Q: A phenylalanine sits on a strand of our target, two places from a loop tyrosine. The target is the ribonuclease P protein component of a Flavobacteriales bacterium, and the design is an 88-residue minibinder.

Target: MELNYVFPKSEKLTHQKLFDVLFKTGNRAFQYPVLAIWSYADLQHDVRAQIGFSAPKKHFKKAHDRNRIKRWIRESYRTQSGDLKNTLLQKNKQIVIHFITVKNDNISFDLIQPKIKLLLNEITEQVMNAE

Starting binder: MSEDLKKLIELLTELNKLLASEDPLDVDRFNDLIDEIHDTQKKLFESPFAAKIPLPGGPDNVLEFEIKDGKKTARVMLAGVKARWDFN

Co-folded model of the target and the binder:
């Protein structure tokens, strides 16, 4: 089952609280220059996952660069998340994932796309191996 | 082995422990480590060398400096995590 990612306007305050908890206690996978932090969650919609993205201003000064990186991660997730979503459906689990880019001077879609695939495979493996 | 290379190996060893740990991620330390690794690697790029150096923490953990087509890169491979630094 493939569901479109949805980020409702009303989640901004709740999203910040989730980000704080996620950063402190979330499971992690890292494929330089992308860190994924994820956790199981109870989501209100019939979706398997909700996704957040950040490209911190500390590392990426120009807004158009940050927006471009976020688009690359979103597209990479959209096209490569099928196995994860099928595994989550099979296990009857829901997750939240936040992708964070860290400092990298040569970031590009050709760099990001395979890194997102590796991260999704790592998360899928962890979900499959959970009892 | 140079002081900068010893420092880089120590930083990468700590990064591996931080990412592999079951403890909550210390995000502030993680960001500081990435900044220090980046800065230390830039210093090493001032030296003309190529090397492949095993890292602690697993058989697939390696630091590699490469010169190809006149471009210097540094590549790091950590068990369960793949990281690559490419510096001009």
């Amino acid at each position: 089952m493939e569901l479109n990612y949805v980020f409702p306007k009303s989640e901004k305050l709740t999203h910040q609280k989730l980000f704080d908890v996620l950063f402190k206690t979330g499971n992690r996978a890292f494929q330089y220059p992308v860190l994924a932090i994820w956790s199981y969650a109870d989501l209100q919609h019939d979706v398997r996952a909700q996704i957040g993205f950040s490209a911190p201003k500390k590392h990426f000064k120009k807004a158009h660069d940050r927006n471009r990186i976020k688009r690359w991660i979103r597209e990479s997730y959209r096209t490569q998340s099928g196995d994860l979503k099928n595994t989550l459906l099979q296990k009857n689990k829901q997750i939240v994932i936040h992708f964070i880019t860290v400092k990298n001077d040569n970031i590009s879609f050709d760099l990001i796309q395979p890194k997102i695939k590796l991260l999704l495979n790592e998360i899928t493996e962890q979900v499959m191996n959970a009892e | 082995m140079s002081e900068d290379l010893k420092k880089l190996i120590e930083l990468l060893t700590e990064l591996n422990k931080l990412l592999a740990s079951e403890d909550p991620l210390d995000v502030d330390r993680f960001n500081d480590l990435i900044d220090e690794i980046h800065d230390t690697q830039k210093k090493l790029f001032e030296s003309p060398f190529a090397a492949k150096i095993p890292l602690p923490g697993g058989p697939d953990n390696v630091l590699e400096f490469e010169i190809k087509d006149g471009k210097k890169t540094a590549r790091v491979m950590l068990a369960g995590v793949k990281a690559r630094w490419d510096f001009n």

How are mutants judged?

A: Each is compared with the template, the best design so far. All structures and binding verdicts here are computed, not measured.

Q: The P24K+A83R mutant and the starting binder are predicted to bind about equally. True or false?

A: False; it is predicted to bind worse. The mutations put positive charges in a binder loop and strand 4, but neither design docks convincingly, so contacts offer no explanation.

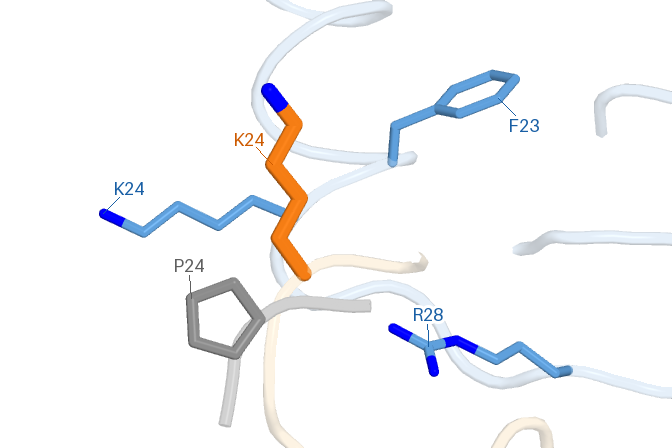
P24K near target F23, K24 and R28, old binder overlaid on the new pose, with the old side chain gray, the new one orange and target residues blue. Throughout, dashed lines are the polar contacts of just the one model drawn; some don't hold up in repeat predictions, and the text doesn't count them.

Q: Good or bad for predicted binding: E22K+N88S?

A: Good, and it becomes the template. A pose now emerges, though these two loop residues hardly explain it: binder K22 only grazes target K24, and S88 has no lasting partner.

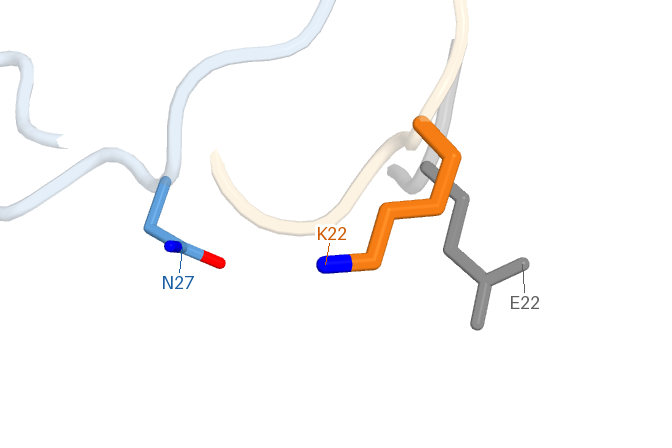
E22K near target N27, with the old binder overlaid on the new pose.

Q: Quick check on N31R+K82P: predicted gain, loss or wash?

A: Loss. In binder helix 2, N31 lies against target H59, and arginine reaches P56 too. On strand 4, proline replaces glancing contacts with a backbone hydrogen bond to target F30 and contact with E122. Those additions may be outweighed by proline's poor fit in strands, or by placing arginine near target K58.

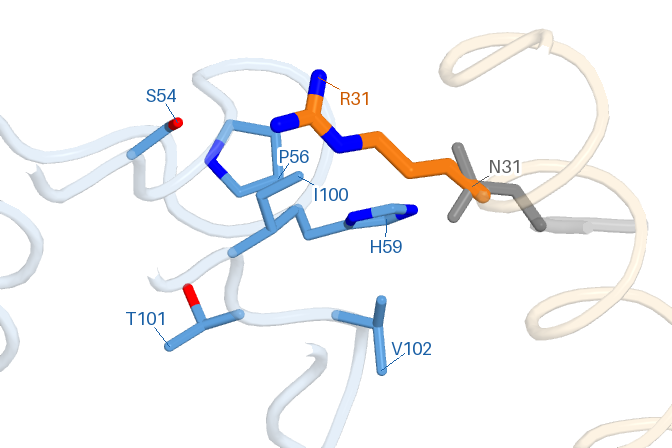
N31R with target P56, H59 and V102.

Q: How does F30Y+I34F bind compared with the template?

A: Far more weakly, by prediction, with no reliable pose left. In the template's helix 2, F30 nestles against target F30, L35 and V102, and I34 against target F30, Y32 and V102. This greasy patch may have no place for an added hydroxyl or another ring.

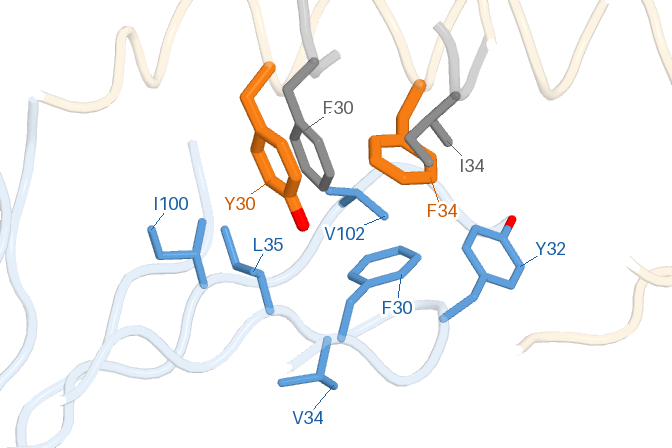
F30Y+I34F with target F30, Y32, L35 and V102.

Q: I only have budget for predicted improvements. Does L15Y+L18F qualify?

A: It doesn't; modelled binding is flat. In binder helix 1, Y15 rests on target F30, which leucine only brushed. F18 keeps the backbone hydrogen bond to target R28 and adds packing against R28 and L35. The extra aromatic contact brings no evident benefit.

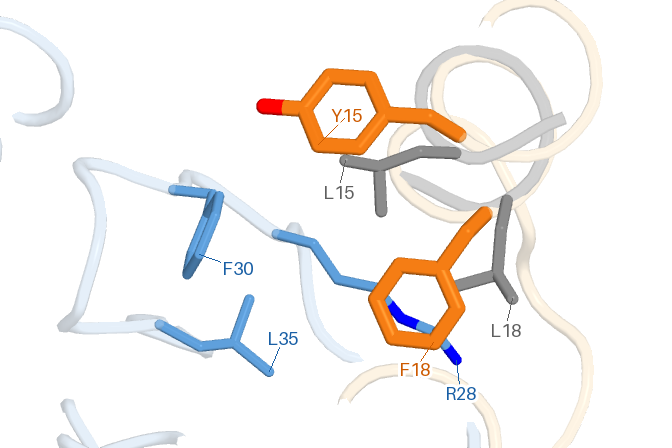
L15Y+L18F with target R28, F30 and L35.

Q: Is L25Y+K82N predicted to bind more strongly?

A: No, it appears far weaker and has no dependable pose. The template's loop residue L25 bonds backbone to backbone with target F23 and leans on R28 and I37, while K82 makes only light contacts. Disturbing that loop is a plausible cause, though the pairing leaves it unproven.

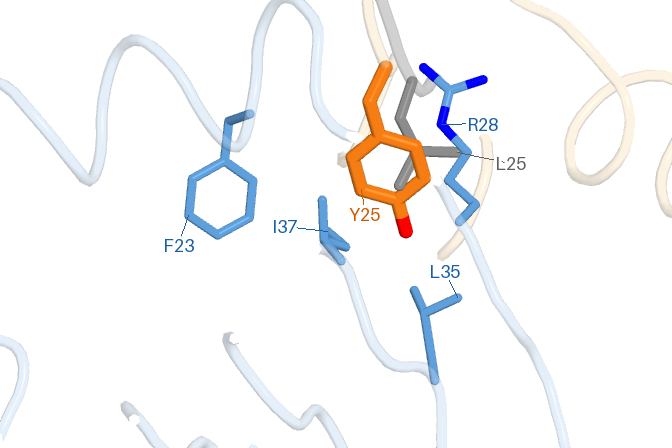
L25Y with target F23, R28, L35 and I37.

Q: K22D+F65L is predicted to match the template. True or false?

A: False; predicted binding is worse, and the docking becomes uncertain. Binder K22 merely skims target K24, and F65, on strand 2, has no steady contact. An indirect effect on the binder's shape is possible.

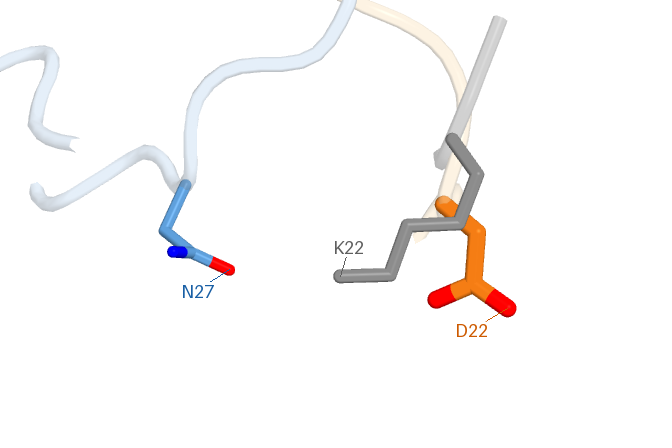
K22D near target N27, with the mutant overlaid on the earlier pose.

Q: Good or bad in the predictions: L25N+K82L?

A: Very bad, again without a trustworthy pose. Asparagine puts a polar group where binder L25 met target R28 and I37, and leucine removes the charge near target E122. Either could contribute.

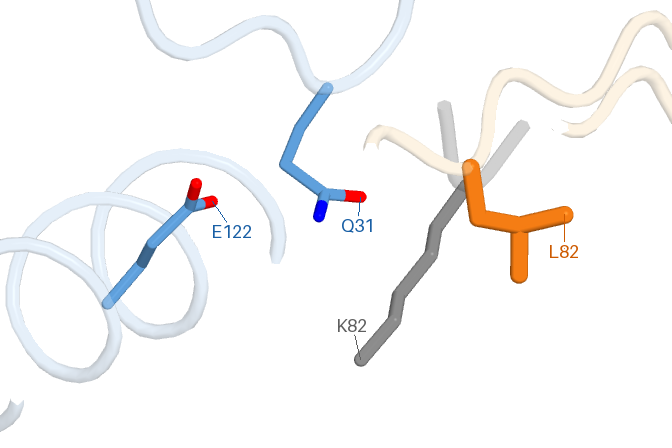
K82L with target Q31 and E122.

Q: N31S+S47Q: computed gain, loss or wash?

A: A large gain, giving a new template. Where binder N31 lay against target H59, S31 touches V102 and hydrogen-bonds to the backbone of K103. Loop position 47 has no steady contact either way.

The pose shifts: binder D35 forms a salt bridge with target K103, binder H38 meets target Y32, and binder L19 takes over the backbone bond to target R28 as L18 and D23 lose theirs. A small serine may let helix 2 settle closer, though its effect is not isolated.

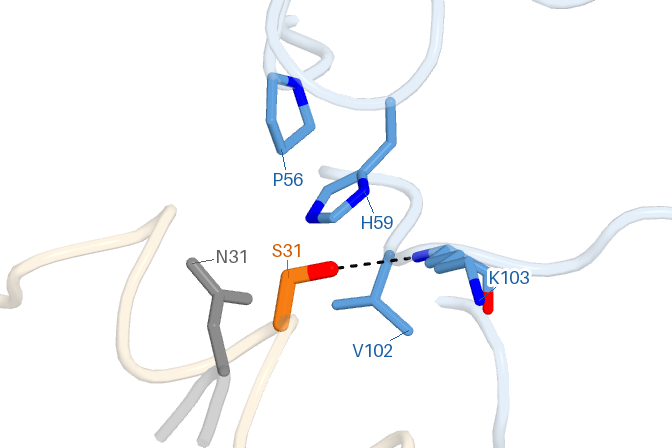
N31S with target P56, H59, V102 and K103.

Q: How does L25K+D28F compare with this template?

A: It is predicted to bind far more weakly, with no settled pose. Binder L25 now lightly touches target F23, R28 and L35, and D28 in helix 2 brushes target P56 and K58. Adding a positive charge near one basic residue and removing a negative one near another could both hurt.

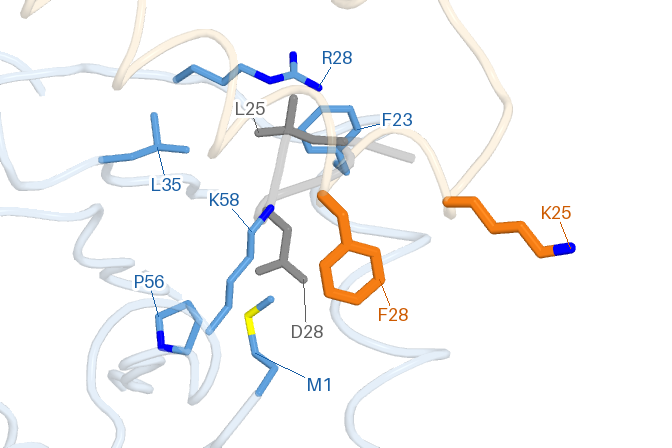
L25K+D28F with target F23, R28, L35, P56 and K58.

Q: Does L63A+A83M earn a place in my budget?

A: It does; predicted binding rises, and it becomes the template. On strand 4, methionine lies against target F30 as alanine did, perhaps covering the ring better, and binder K82 gains a salt bridge to target E122. Position 63, on strand 2, has no steady target contact but could act through the fold.

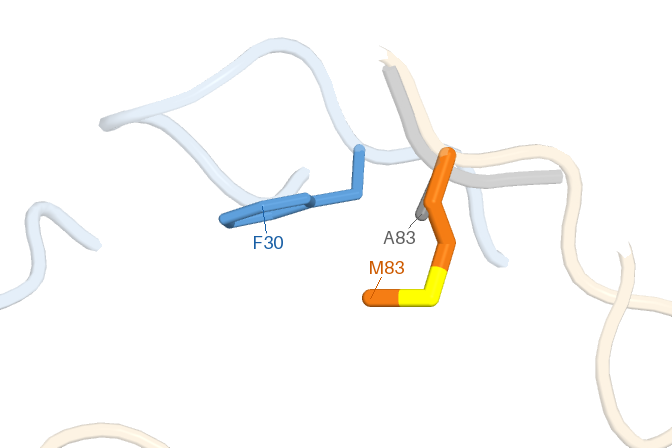
A83M with target F30.

Q: Is V27E+F30Y expected to bind more strongly?

A: No, it appears far weaker. In helix 2, V27 sits against target F23 and I100, whereas glutamate touches P56 instead. Binder Y30 keeps target L35 but loses target F30 and V102, and binder L25 loses its backbone bond to target F23. Added polarity probably disrupts this hydrophobic face.

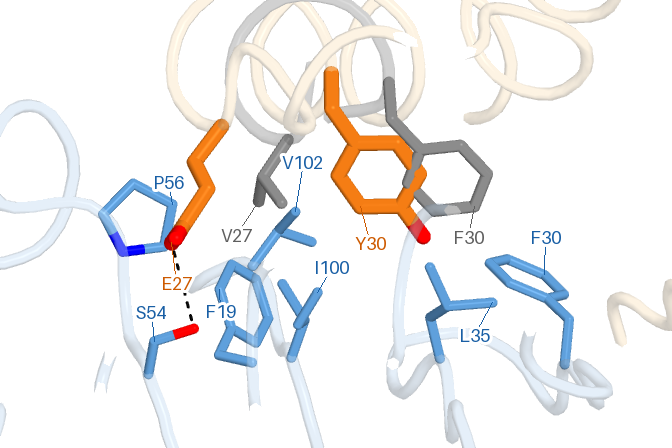
V27E+F30Y with target F30, L35, P56, I100 and V102.

Q: I34F+M83R and the template should bind about equally. True or false?

A: False; the mutant is predicted to be far worse and no longer docks reliably. Binder I34 and M83 both touch target F30, so crowding or charge beside that ring may be responsible.

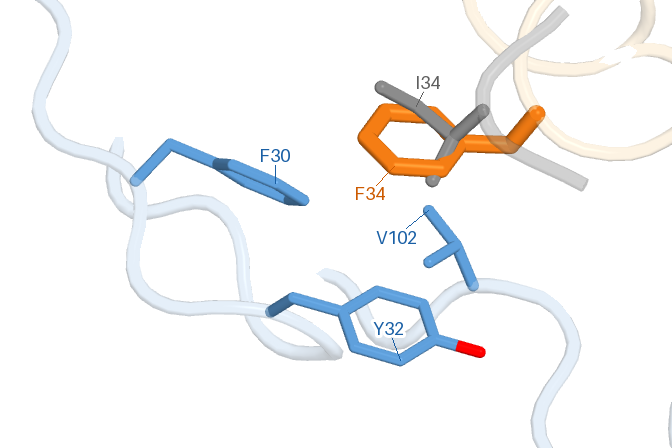
I34F with target F30, Y32 and V102.

Q: Good or bad for modelled binding: H38F+K82M?

A: Neither, so the template stays. Binder F38, in helix 2, meets target Y32 as histidine did. M82 keeps the backbone bond to target F30 but loses the salt bridge to E122. Binder R84 picks up that bridge, which may compensate.

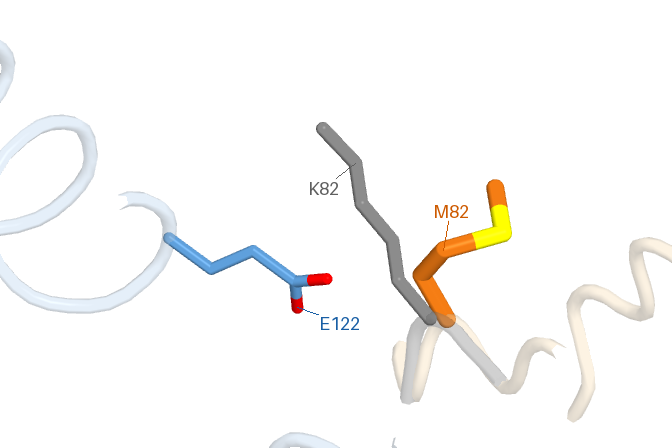
K82M with target E122.

Q: L19E+D86Y: predicted gain, loss or wash?

A: Loss. Helix 1's L19 has a backbone bond to target R28, which E19 only brushes. On strand 4, Y86 trades aspartate's salt bridge with target K115 for contact with L118. The new packing apparently cannot replace the lost polar links.

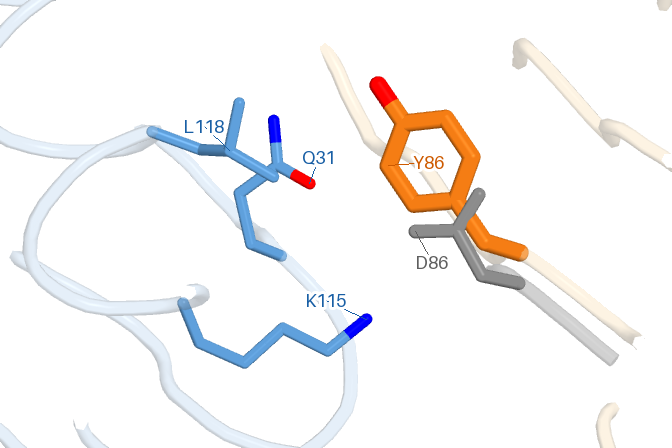
D86Y with target Q31, K115 and L118.

Q: Describe how L25V+F30H binds relative to the template.

A: Much more weakly in the model, and in a shifted pose. Binder H30 leaves target F30, L35 and V102 for F23 and R28, hydrogen-bonding to the latter. Binder V25 swaps the backbone bond with target F23 for one with D20. Histidine may be too polar to hold the original patch.

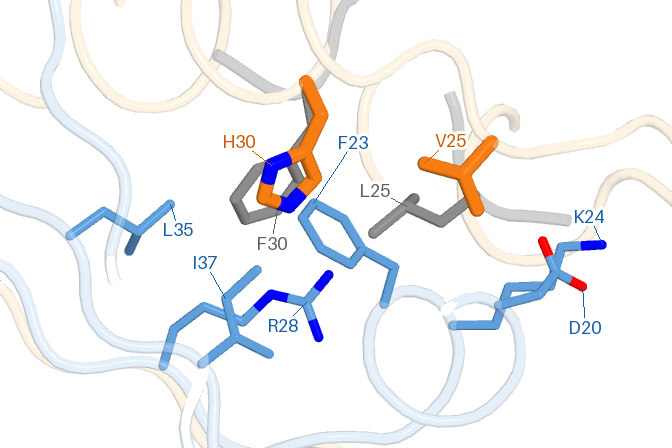
L25V+F30H with target D20, F23, K24, R28, L35 and I37, old binder overlaid on the new pose.

Q: Does D23Y+D28N qualify as a predicted improvement?

A: It doesn't; computed binding is flat. Binder loop position 23 skims target K24 either way, and N28 rests against target K58, which aspartate only grazed. Neither negative charge seems essential.

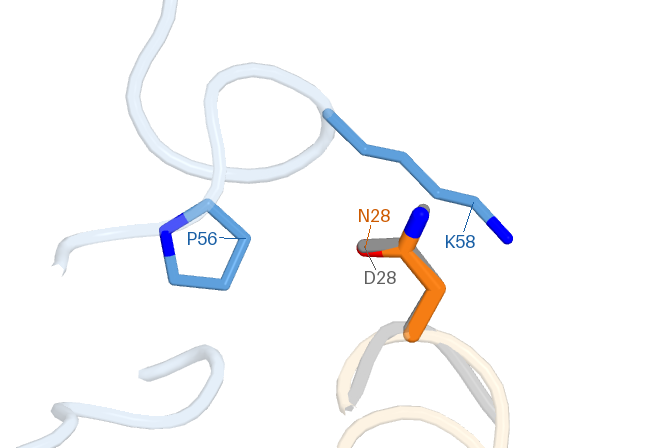
D28N with target P56 and K58.

Q: Is I34E+R84I predicted to bind more strongly?

A: No, it appears comparable. Binder E34 still touches target F30 and Y32, though not V102, and binder S31 loses its bond to target K103. I84 retains arginine's contact with target Q31 and its backbone bonds to F30 and Y32, which need no particular side chain.

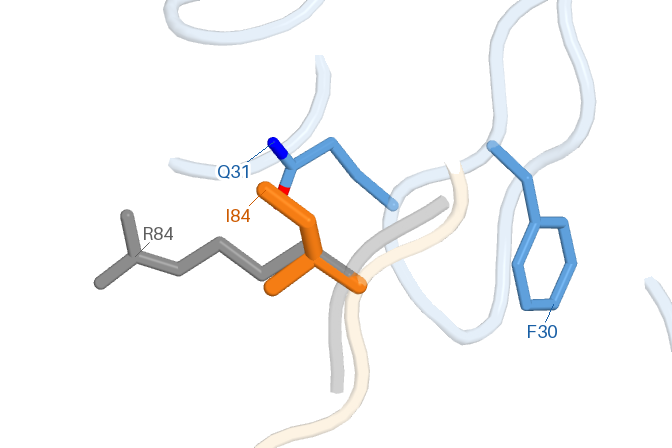
R84I with target F30 and Q31.

Q: K22I+W85F is predicted to bind about as well as the template. True or false?

A: True. Binder position 22 still just brushes target K24. On strand 4, F85 covers target F30 and Y32 as tryptophan did, so the smaller ring seems sufficient.

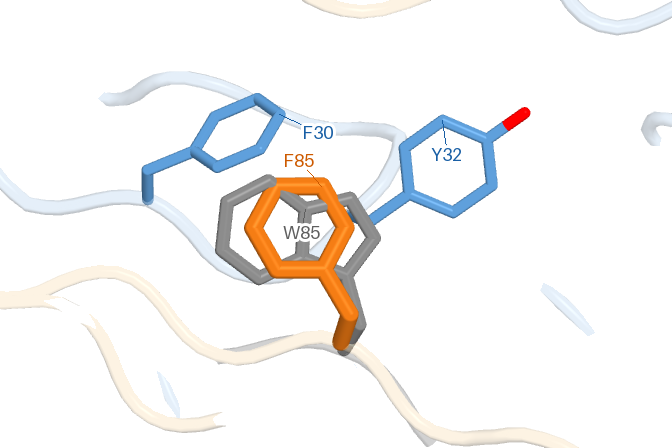
W85F with target F30 and Y32.

Q: Which design is best overall?

A: The one carrying E22K+N31S+S47Q+L63A+A83M+N88S, predicted to bind far better than the start, with a confidently modelled interface.

Final binder: MSEDLKKLIELLTELNKLLASKDPLDVDRFSDLIDEIHDTQKKLFEQPFAAKIPLPGGPDNVAEFEIKDGKKTARVMLAGVKMRWDFS

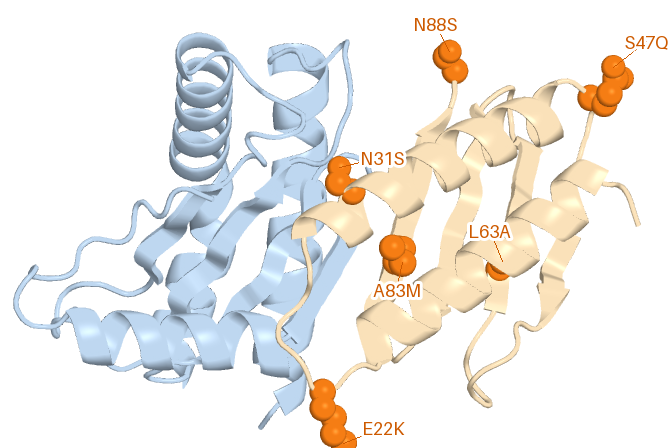
The final complex, target pale blue and binder pale orange, with side chains that differ from the start as orange spheres.

Q: What does this target want from a binder?

A: The predictions favor a hydrophobic cover over target F30 and its neighbors, supplied by binder F30, I34, M83 and an aromatic residue at 85. Binder P24, L25 and V27 extend the interface to target F23. Strand 4 pairs with target F30 and Y32 through the backbone at binder positions 82 and 84, where some side-chain changes are tolerated.

Around that center, they favor a small serine at binder 31 and complementary charges: binder D32, D35 and D86 opposite target K58, K103 and K115, and a basic residue near target E122.

Because mutations come in pairs, individual blame is uncertain. Still, the predictions argue most against replacing binder L25 or F30, or putting phenylalanine at 34. They also discourage arginine at 31 or 83, glutamate at 27, and giving up the salt bridge at 86.